# Mutating a minibinder against a MerR family regulator

The target is a MerR family transcriptional regulator from Gammaproteobacteria.

Target sequence: MNVSELATELKTTADTVRYYTRLGLLSPNKASNGYRFYTAKQQSRLKFILSARQLGFAVEDITVILQEADDGKTACPAVREIIKQRLAETEKRFQQMLELRDKMQAALAQWEKIEDKSPTPHMVCHLIEQFGMSDNGGTKNEQE

Starting binder: NNLKLKAERKEMKKIMQQLPKFIEILKKVGADPKTIKELERLMDMVKDYFDDGEADKAFKVAKEMFRIIRELLV

A model of the two together, with the target as the first chain:
């Protein structure tokens, strides 16, 4: 794959591929005719780089991770700590979502206990107000 | 609640998309291949439960995945 083909395959830009090549994170081969091409191994490396960037890893952290992997080393304590920090952020969002869901389920259970029927649109609005959520603009936008 | 439930479902899908990316990182840093295979199996279970509307079961499995990943990083 050339630069453009690799960028298209991984849904990124040719400038991004060139950037990581300049940093030494990707190493294209040269054919006998002088054309640069990226191997399947280099494609896999770019997929990893893009995935780590999407999780919020800094480029310098990715560089360290790839250098240790290339050396056949198990991740050092500093690399483990960086990964732990990214994981903690994701887990915090997960826990906040579970807490919100638990509060909503408790409110719905009280509503069903009182009326023992499926919620209607106006009952959903009452549940939102019962939760202490103030969303007057959103409520108006949801109405026709 | 319908709009709030859709937003929660969309947020959970984002979290579920992030877990496979953590598995990729753990593979790259040389984590135990047997544990990686277990995480990949659990990820499939999370997807199946969530797609089948069994959100509580999906959340329980996701909690276990976070615990396992934390243990790998000790």
């Amino acid at each position: 794959m050339n630069v453009s083909e690799l960028a298209t395959e991984l849904k990124t830009t040719a400038d991004t591929v060139r950037y990581y090549t300049r940093l030494g994170l990707l190493s294209p081969n040269k054919a006998s005719n002088g054309y640069r091409f990226y191997t399947a191994k280099q494609q896999s490396r770019l997929k990893f780089i893009l995935s780590a960037r999407q999780l919020g890893f800094a480029v310098e952290d990715i560089t360290v991770i790839l250098q240790e992997a290339d050396d056949g080393k198990t991740a050092c304590p500093a690399v483990r700590e960086i990964i732990k920090q990214r994981l903690a952020e994701t887990e915090k969002r997960f826990q906040q979502m579970l807490e919100l869901r638990d509060k909503m389920q408790a409110a719905l259970a009280q509503w069903e206990k009182i009326e023992d029927k499926s919620p209607t649109p106006h009952m959903v609005c009452h549940l939102i107000e019962q939760f202490g959520m103030s969303d007057n603009g959103g409520t108006k936008n949801e109405q026709e | 609640n319908n709009l709030k439930l859709k937003a929660e479902r969309k947020e959970m899908k984002k979290i579920m998309q992030q877990l496979p990316k953590f598995i990729e990182i753990l593979k790259k840093v040389g984590a135990d291949p047997k544990t990686i295979k277990e995480l990949e199996r659990l990820m499939d279970m999370v997807k199946d439960y969530f797609d089948d509307g069994e959100a509580d079961k999906a959340f329980k499995v996701a909690k276990e995945m976070f615990r396992i990943i934390r243990e790998l990083l000790v």

All structures and binding outcomes described here are predicted, and none has been measured.

## 1. Q18H/L72K

The calculation disfavors Q18H/L72K, so the starting sequence remains the working design. Gln18, in the binder's first helix, touches target Leu55 and hydrogen-bonds to Thr90, whereas histidine keeps only Leu55. In the third helix, Lys72 gives up leucine's faint contact with target Arg80, and binder Leu73 loses target Ile83 and Lys84. Either mutation could be responsible.

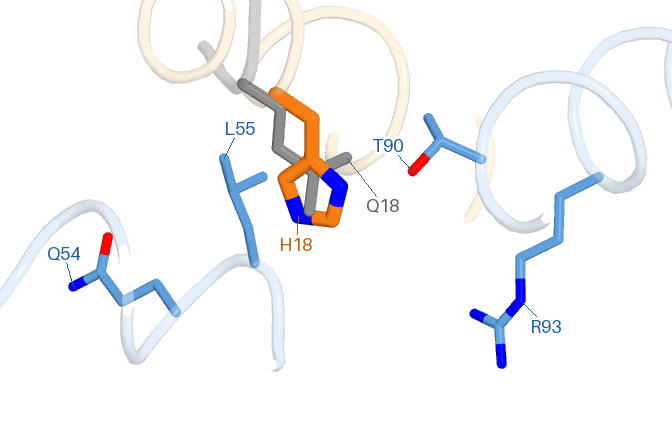
Q18H beside target Gln54, Leu55, Thr90 and Arg93, with the old side chain gray, the new one orange and target residues blue. Dashes in these pictures mark polar contacts in a single prediction; the text follows the consensus of the predictions, so the two can differ.

## 2. I69F/V74Q

With I69F/V74Q the modelled interface improves, and this becomes the working design. Phe69, in the binder's third helix, meets target Leu87 just as isoleucine does. At the binder's C-terminus, Val74 only grazes target Arg80, while Gln74 makes a backbone hydrogen bond to it. That bond may help anchor the chain's end, though this design cannot separate the two mutations.

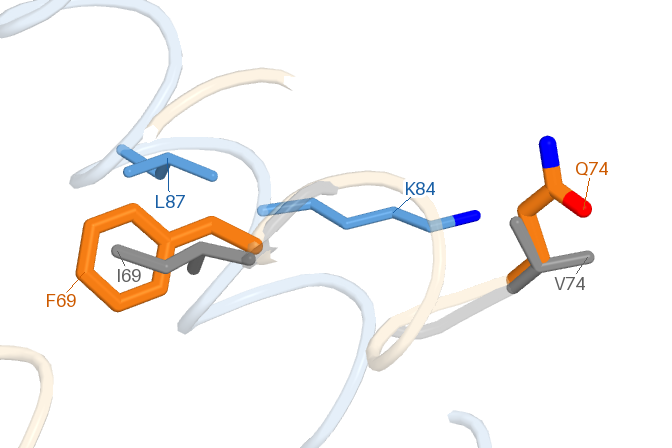
I69F/V74Q with target Lys84 and Leu87.

## 3. A62W

A62W has a strongly negative predicted effect and is dropped. Both alanine and tryptophan touch target Phe94 from the third helix, but with tryptophan, binder Met12 loses Phe94 and binder Gln18 loses its packing against target Thr90. The indole probably needs more room than this site offers and disturbs the first helix.

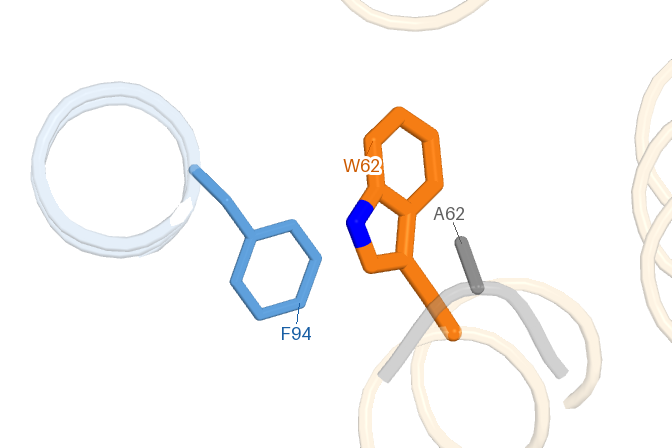
A62W next to target Phe94.

## 4. I15A

The modelled interaction gets much weaker with I15A, so isoleucine stays. This first-helix position also faces target Phe94. Alanine still touches the ring, while binder Met16 gains contact with it and binder Lys63 loses contact. A methyl group likely buries the aromatic surface much less well than isoleucine does.

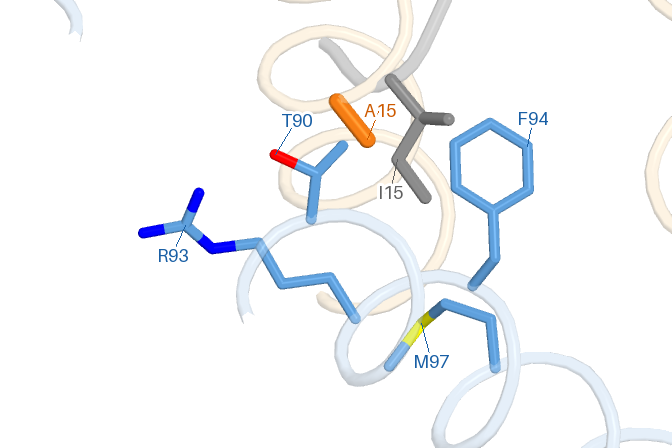
I15A among target Thr90, Arg93, Phe94 and Met97.

## 5. E24T

E24T leaves the modelled interface about as good as before and is not kept. In the first helix, Glu24 skims target Lys47, Phe48 and Ser51, and threonine settles against the latter two. Losses elsewhere, including the salt bridge from binder Glu8 to target Arg101, may offset the closer fit.

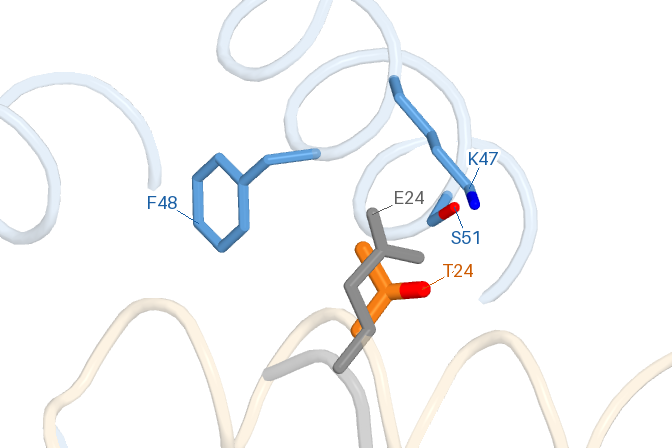
E24T with target Lys47, Phe48 and Ser51.

## 6. F66D

F66D is heavily disfavored by the calculation and is discarded. From the binder's third helix, Phe66 lies against target Leu87, Thr90, Glu91 and Phe94. The aspartate variant cannot be placed reliably on the target, so its contacts are unknown. Presumably it suffers both from losing the ring and from bringing a negative charge to a largely nonpolar patch beside Glu91.

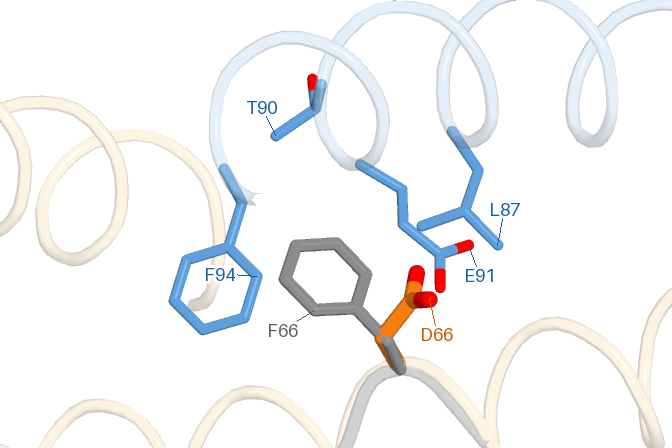
F66D laid onto the earlier design's pose, with target Leu87, Thr90, Glu91 and Phe94.

## 7. Q17S/V29I

For Q17S/V29I the predicted effect is positive, and both first-helix mutations are carried forward. Neither residue at binder position 17 makes a lasting target contact. Ile29 keeps valine's contacts with target Ala75 and Ile83, though not its backbone hydrogen bond to Ala75. Farther away, binder Met12 gains target Leu98, and binder Ile15 gains Arg93 and Met97. Its location makes Ile29 the likelier contributor, but it is not tested alone.

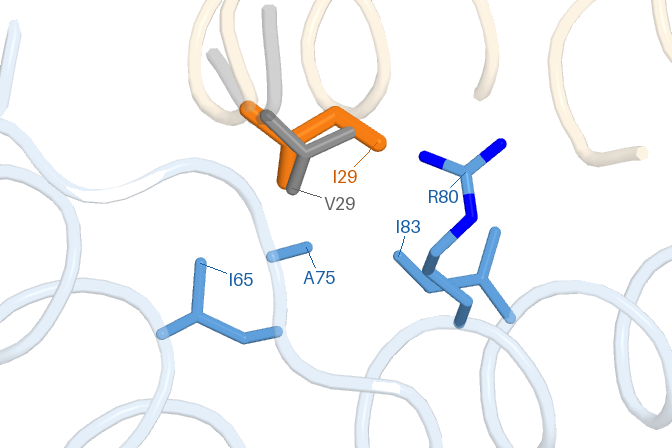
V29I near target Ile65, Ala75, Arg80 and Ile83.

## 8. I25W/K28L

Under I25W/K28L the modelled interface deteriorates, and the working design stands. In the first helix, Ile25 sits against target Phe48, Ala52 and Ile83, and Lys28 against target Phe48, Leu66 and Ala69. Tryptophan keeps Ile83 but otherwise moves to target Leu55, Gly56, Phe57 and Arg86, with the new leucine also meeting Phe57. Both positions leave Phe48, suggesting that the helix cannot seat this pair in its usual place.

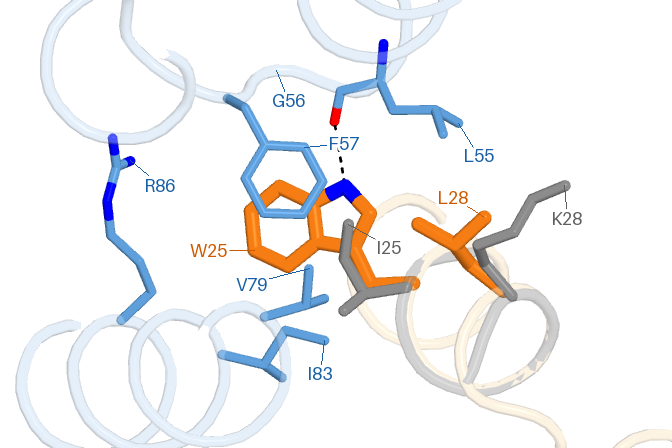
I25W/K28L with the old binder laid onto the new pose, showing target Leu55, Gly56, Phe57, Val79, Ile83 and Arg86.

## 9. F22L/K28W

F22L/K28W makes the modelled interaction far weaker, and neither mutation is retained. Phe22, in the binder's first helix, spans target Leu55, Arg86, Leu87 and Thr90, while leucine reaches only Leu55. Binder Trp28 keeps lysine's partners and adds target Ser44 and Arg45. The contacts point toward the missing phenyl ring, although the tryptophan may carry its own cost.

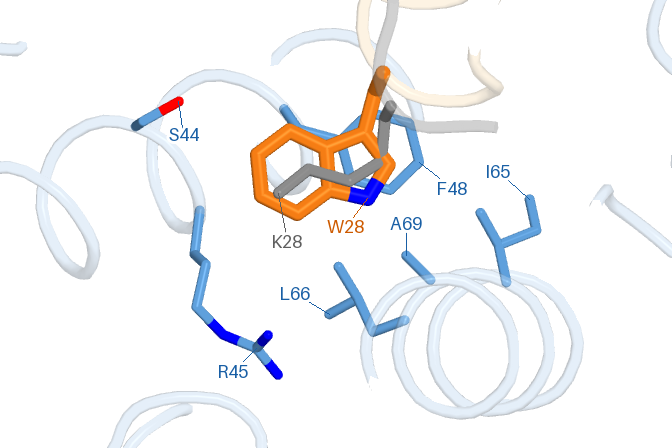
K28W with target Ser44, Arg45, Phe48, Ile65, Leu66 and Ala69.

## 10. I29K/L73M

The calculation strongly disfavors I29K/L73M, and the pair is set aside. Binder Ile29 and Leu73 both touch target Ile83, with Ile29 also meeting Ala75 and Leu73 meeting Lys84. The variant adopts a different pose, in which Lys29 brushes target Glu115 and Met73 rests on target Trp111. A charge at a nonpolar contact could drive this rearrangement, but the methionine's role is unresolved.

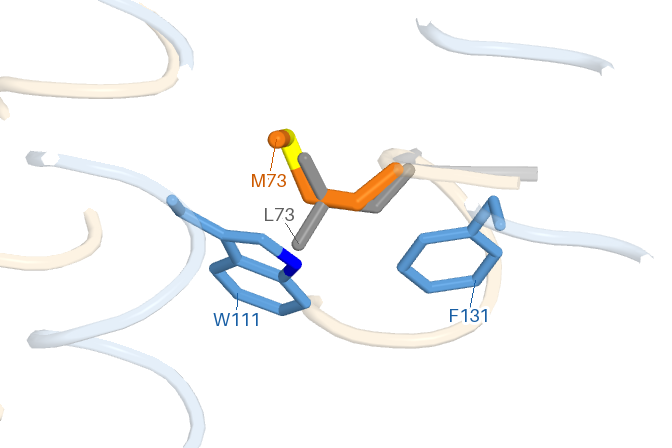
L73M with the old binder laid onto the new pose, beside target Trp111 and Phe131.

## 11. F22V/A55S

With F22V/A55S the modelled interface deteriorates sharply, so the working design is unchanged. Binder Val22 holds target Leu55 and Leu87 but loses Arg86 and Thr90. In the third helix, Ser55 turns alanine's marginal contact with target Arg101 into a hydrogen bond. Shrinking position 22 again accompanies a large loss, which suggests that the ring's reach matters more than this added bond.

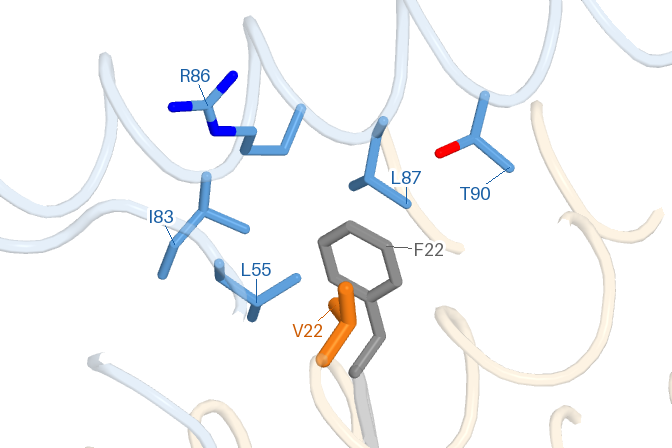
F22V among target Leu55, Ile83, Arg86, Leu87 and Thr90.

## 12. K28M

K28M is favored by the calculation and joins the working design. Methionine preserves the contacts with target Phe48, Leu66 and Ala69 and adds Arg45. Lysine seems to use mainly its hydrocarbon stem here, and methionine offers similar length and flexibility without a positive charge near that arginine.

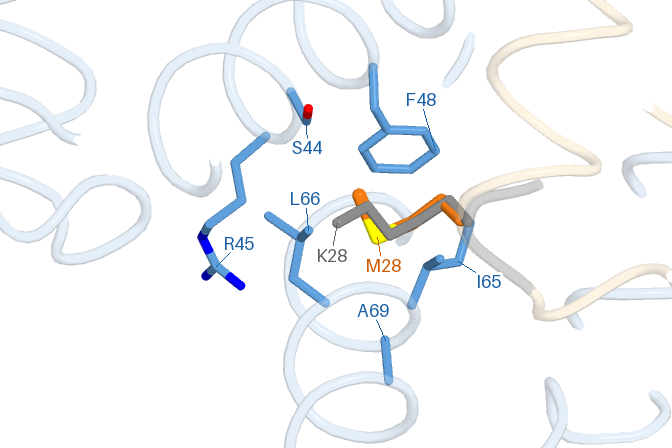
K28M beside target Ser44, Arg45, Phe48, Ile65, Leu66 and Ala69.

## 13. Q18L/K63Y

The predicted effect of Q18L/K63Y is negative, and both mutations are left behind. Binder Leu18 still touches target Leu55 and Thr90, but its side chain cannot hydrogen-bond. On the third helix, Tyr63 meets target Phe94 as lysine does, while binder Met16 loses that contact. Lost polarity at 18 and crowding around Phe94 are both plausible causes.

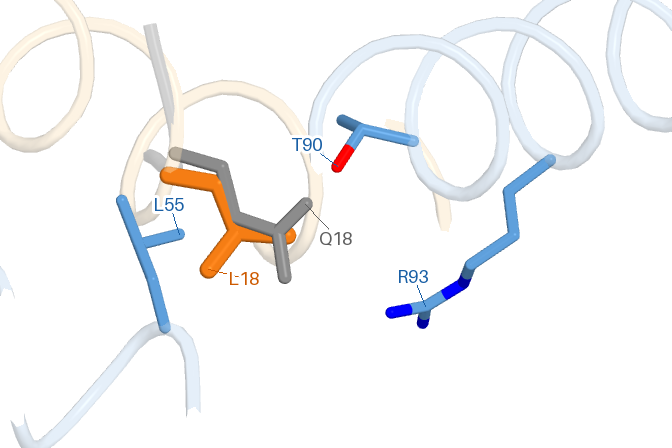
Q18L with target Leu55, Thr90 and Arg93.

## 14. F69I

Restoring the starting residue with F69I is roughly neutral in the calculation, and the working design keeps Phe69. Either side chain contacts target Leu87, so an aromatic ring appears unnecessary. This hints that V74Q supplies the gain in design 2, although the surrounding sequence now differs.

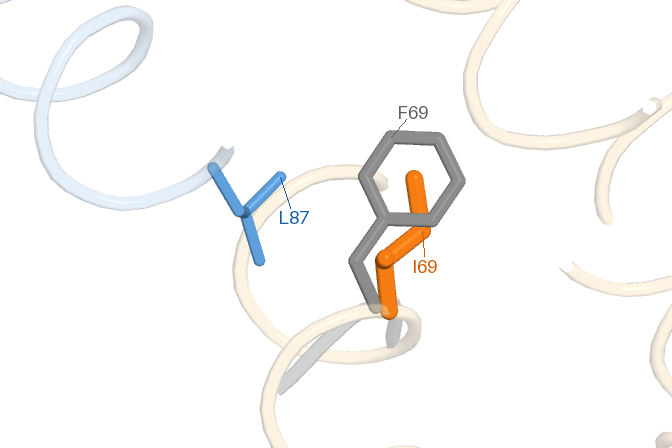
F69I against target Leu87.

## 15. I25F/F69Y

I25F/F69Y weakens the modelled interaction greatly and is not adopted. Binder Phe25 keeps isoleucine's partners and spreads onto target Ser51, Leu55 and Phe57, while neighboring binder Glu24 loses Ser51 and its salt bridge to target Lys47. Binder Tyr69 still meets target Leu87. Extra bulk at 25 may displace its neighbor, or the new hydroxyl at 69 may be poorly accommodated.

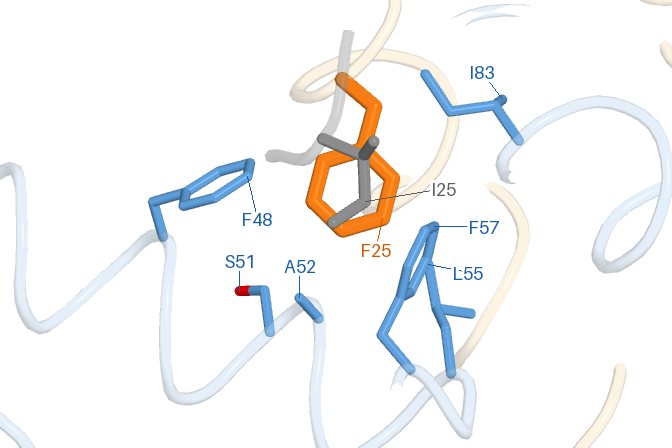
I25F among target Phe48, Ser51, Ala52, Leu55, Phe57 and Ile83.

## 16. K4L

K4L has essentially no predicted effect, so lysine remains. Near the binder's N-terminus, Lys4 makes only glancing contact with target Met104, and leucine rests against it more fully. The pairing is chemically reasonable, but perhaps too peripheral to matter.

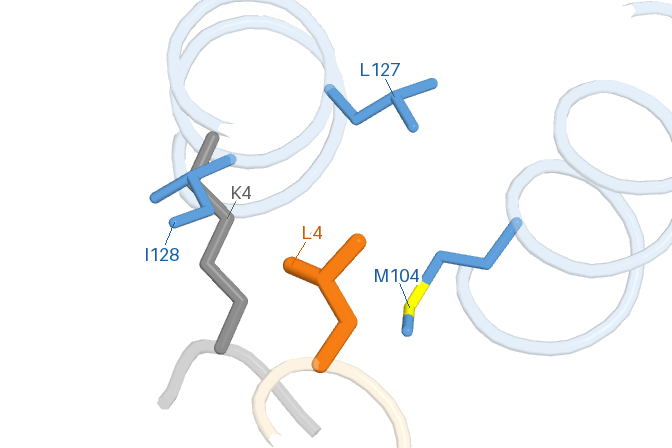
K4L near target Met104, Leu127 and Ile128.

## 17. Q18D

The modelled interaction holds about steady with Q18D, and Gln18 is kept. Aspartate touches target Leu55 and Thr90, trading the hydrogen bond to Thr90 for a salt bridge with target Arg93. That hydrogen bond therefore looks dispensable, at least when another polar interaction replaces it.

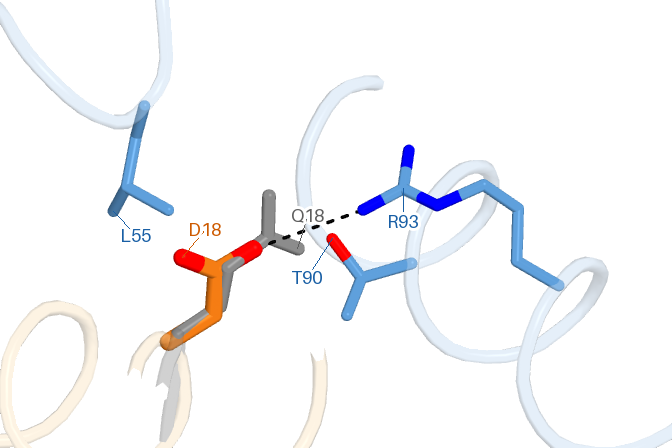
Q18D beside target Leu55, Thr90 and Arg93.

## 18. E8I/I25M

E8I/I25M is disfavored by the calculation and is not carried forward. In the first helix, Glu8 hardly reaches target Met97 and Arg101, whereas isoleucine contacts both, along with Leu100. Binder Met25 adds target Leu55 and Phe57 to isoleucine's partners. However, binder Ile15, Met16 and Met28 lose target Arg93, Phe94 and Arg45, respectively. The local gains may come at the expense of the fit along the helix, with neither mutation clearly to blame.

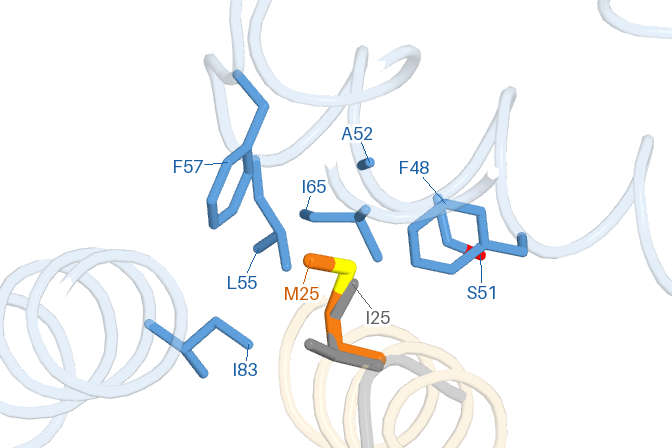
I25M with target Phe48, Ser51, Ala52, Leu55, Phe57, Ile65 and Ile83.

## What the predictions favor

The best design is design 12, which carries Q17S/K28M/V29I/I69F/V74Q. Its interface is confidently predicted, and the calculation favors it far above the start.

Final binder: NNLKLKAERKEMKKIMSQLPKFIEILKMIGADPKTIKELERLMDMVKDYFDDGEADKAFKVAKEMFRIFRELLQ

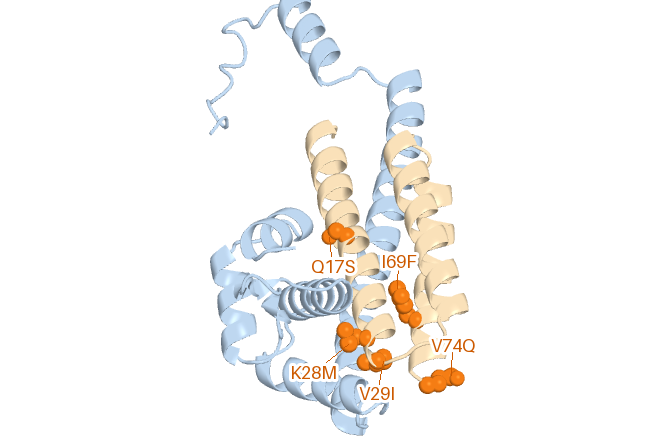
The final complex, with the target pale blue, the binder pale orange and side chains that differ from the start as orange spheres.

The predictions favor a closely fitted, mostly hydrophobic face formed by the binder's first and third helices. Single mutations give the clearest evidence around target Phe94, where the binder does best with a large nonpolar Phe66, a substantial aliphatic Ile15 and a small Ala62. Avoid an acidic residue at 66, truncation at 15 and great bulk at 62.

Along the binder's first helix, uncharged, flexible Met28 is preferred over lysine against target Phe48, Leu66 and Ala69. Paired mutations suggest, less firmly, keeping binder Phe22 aromatic to span target Leu55 and Thr90, and keeping binder Ile25, Ile29 and Leu73 aliphatic around target Ile83. Every design with a longer or bulkier residue at 25 is disfavored despite new contacts, as is the one with lysine at 29.

Elsewhere the binder has more latitude. Position 18 accepts glutamine or aspartate, each with a polar partner, and 69 accepts isoleucine or phenylalanine. Gln74 appears worth retaining, while closer packing at 4 or 24 brings no predicted benefit.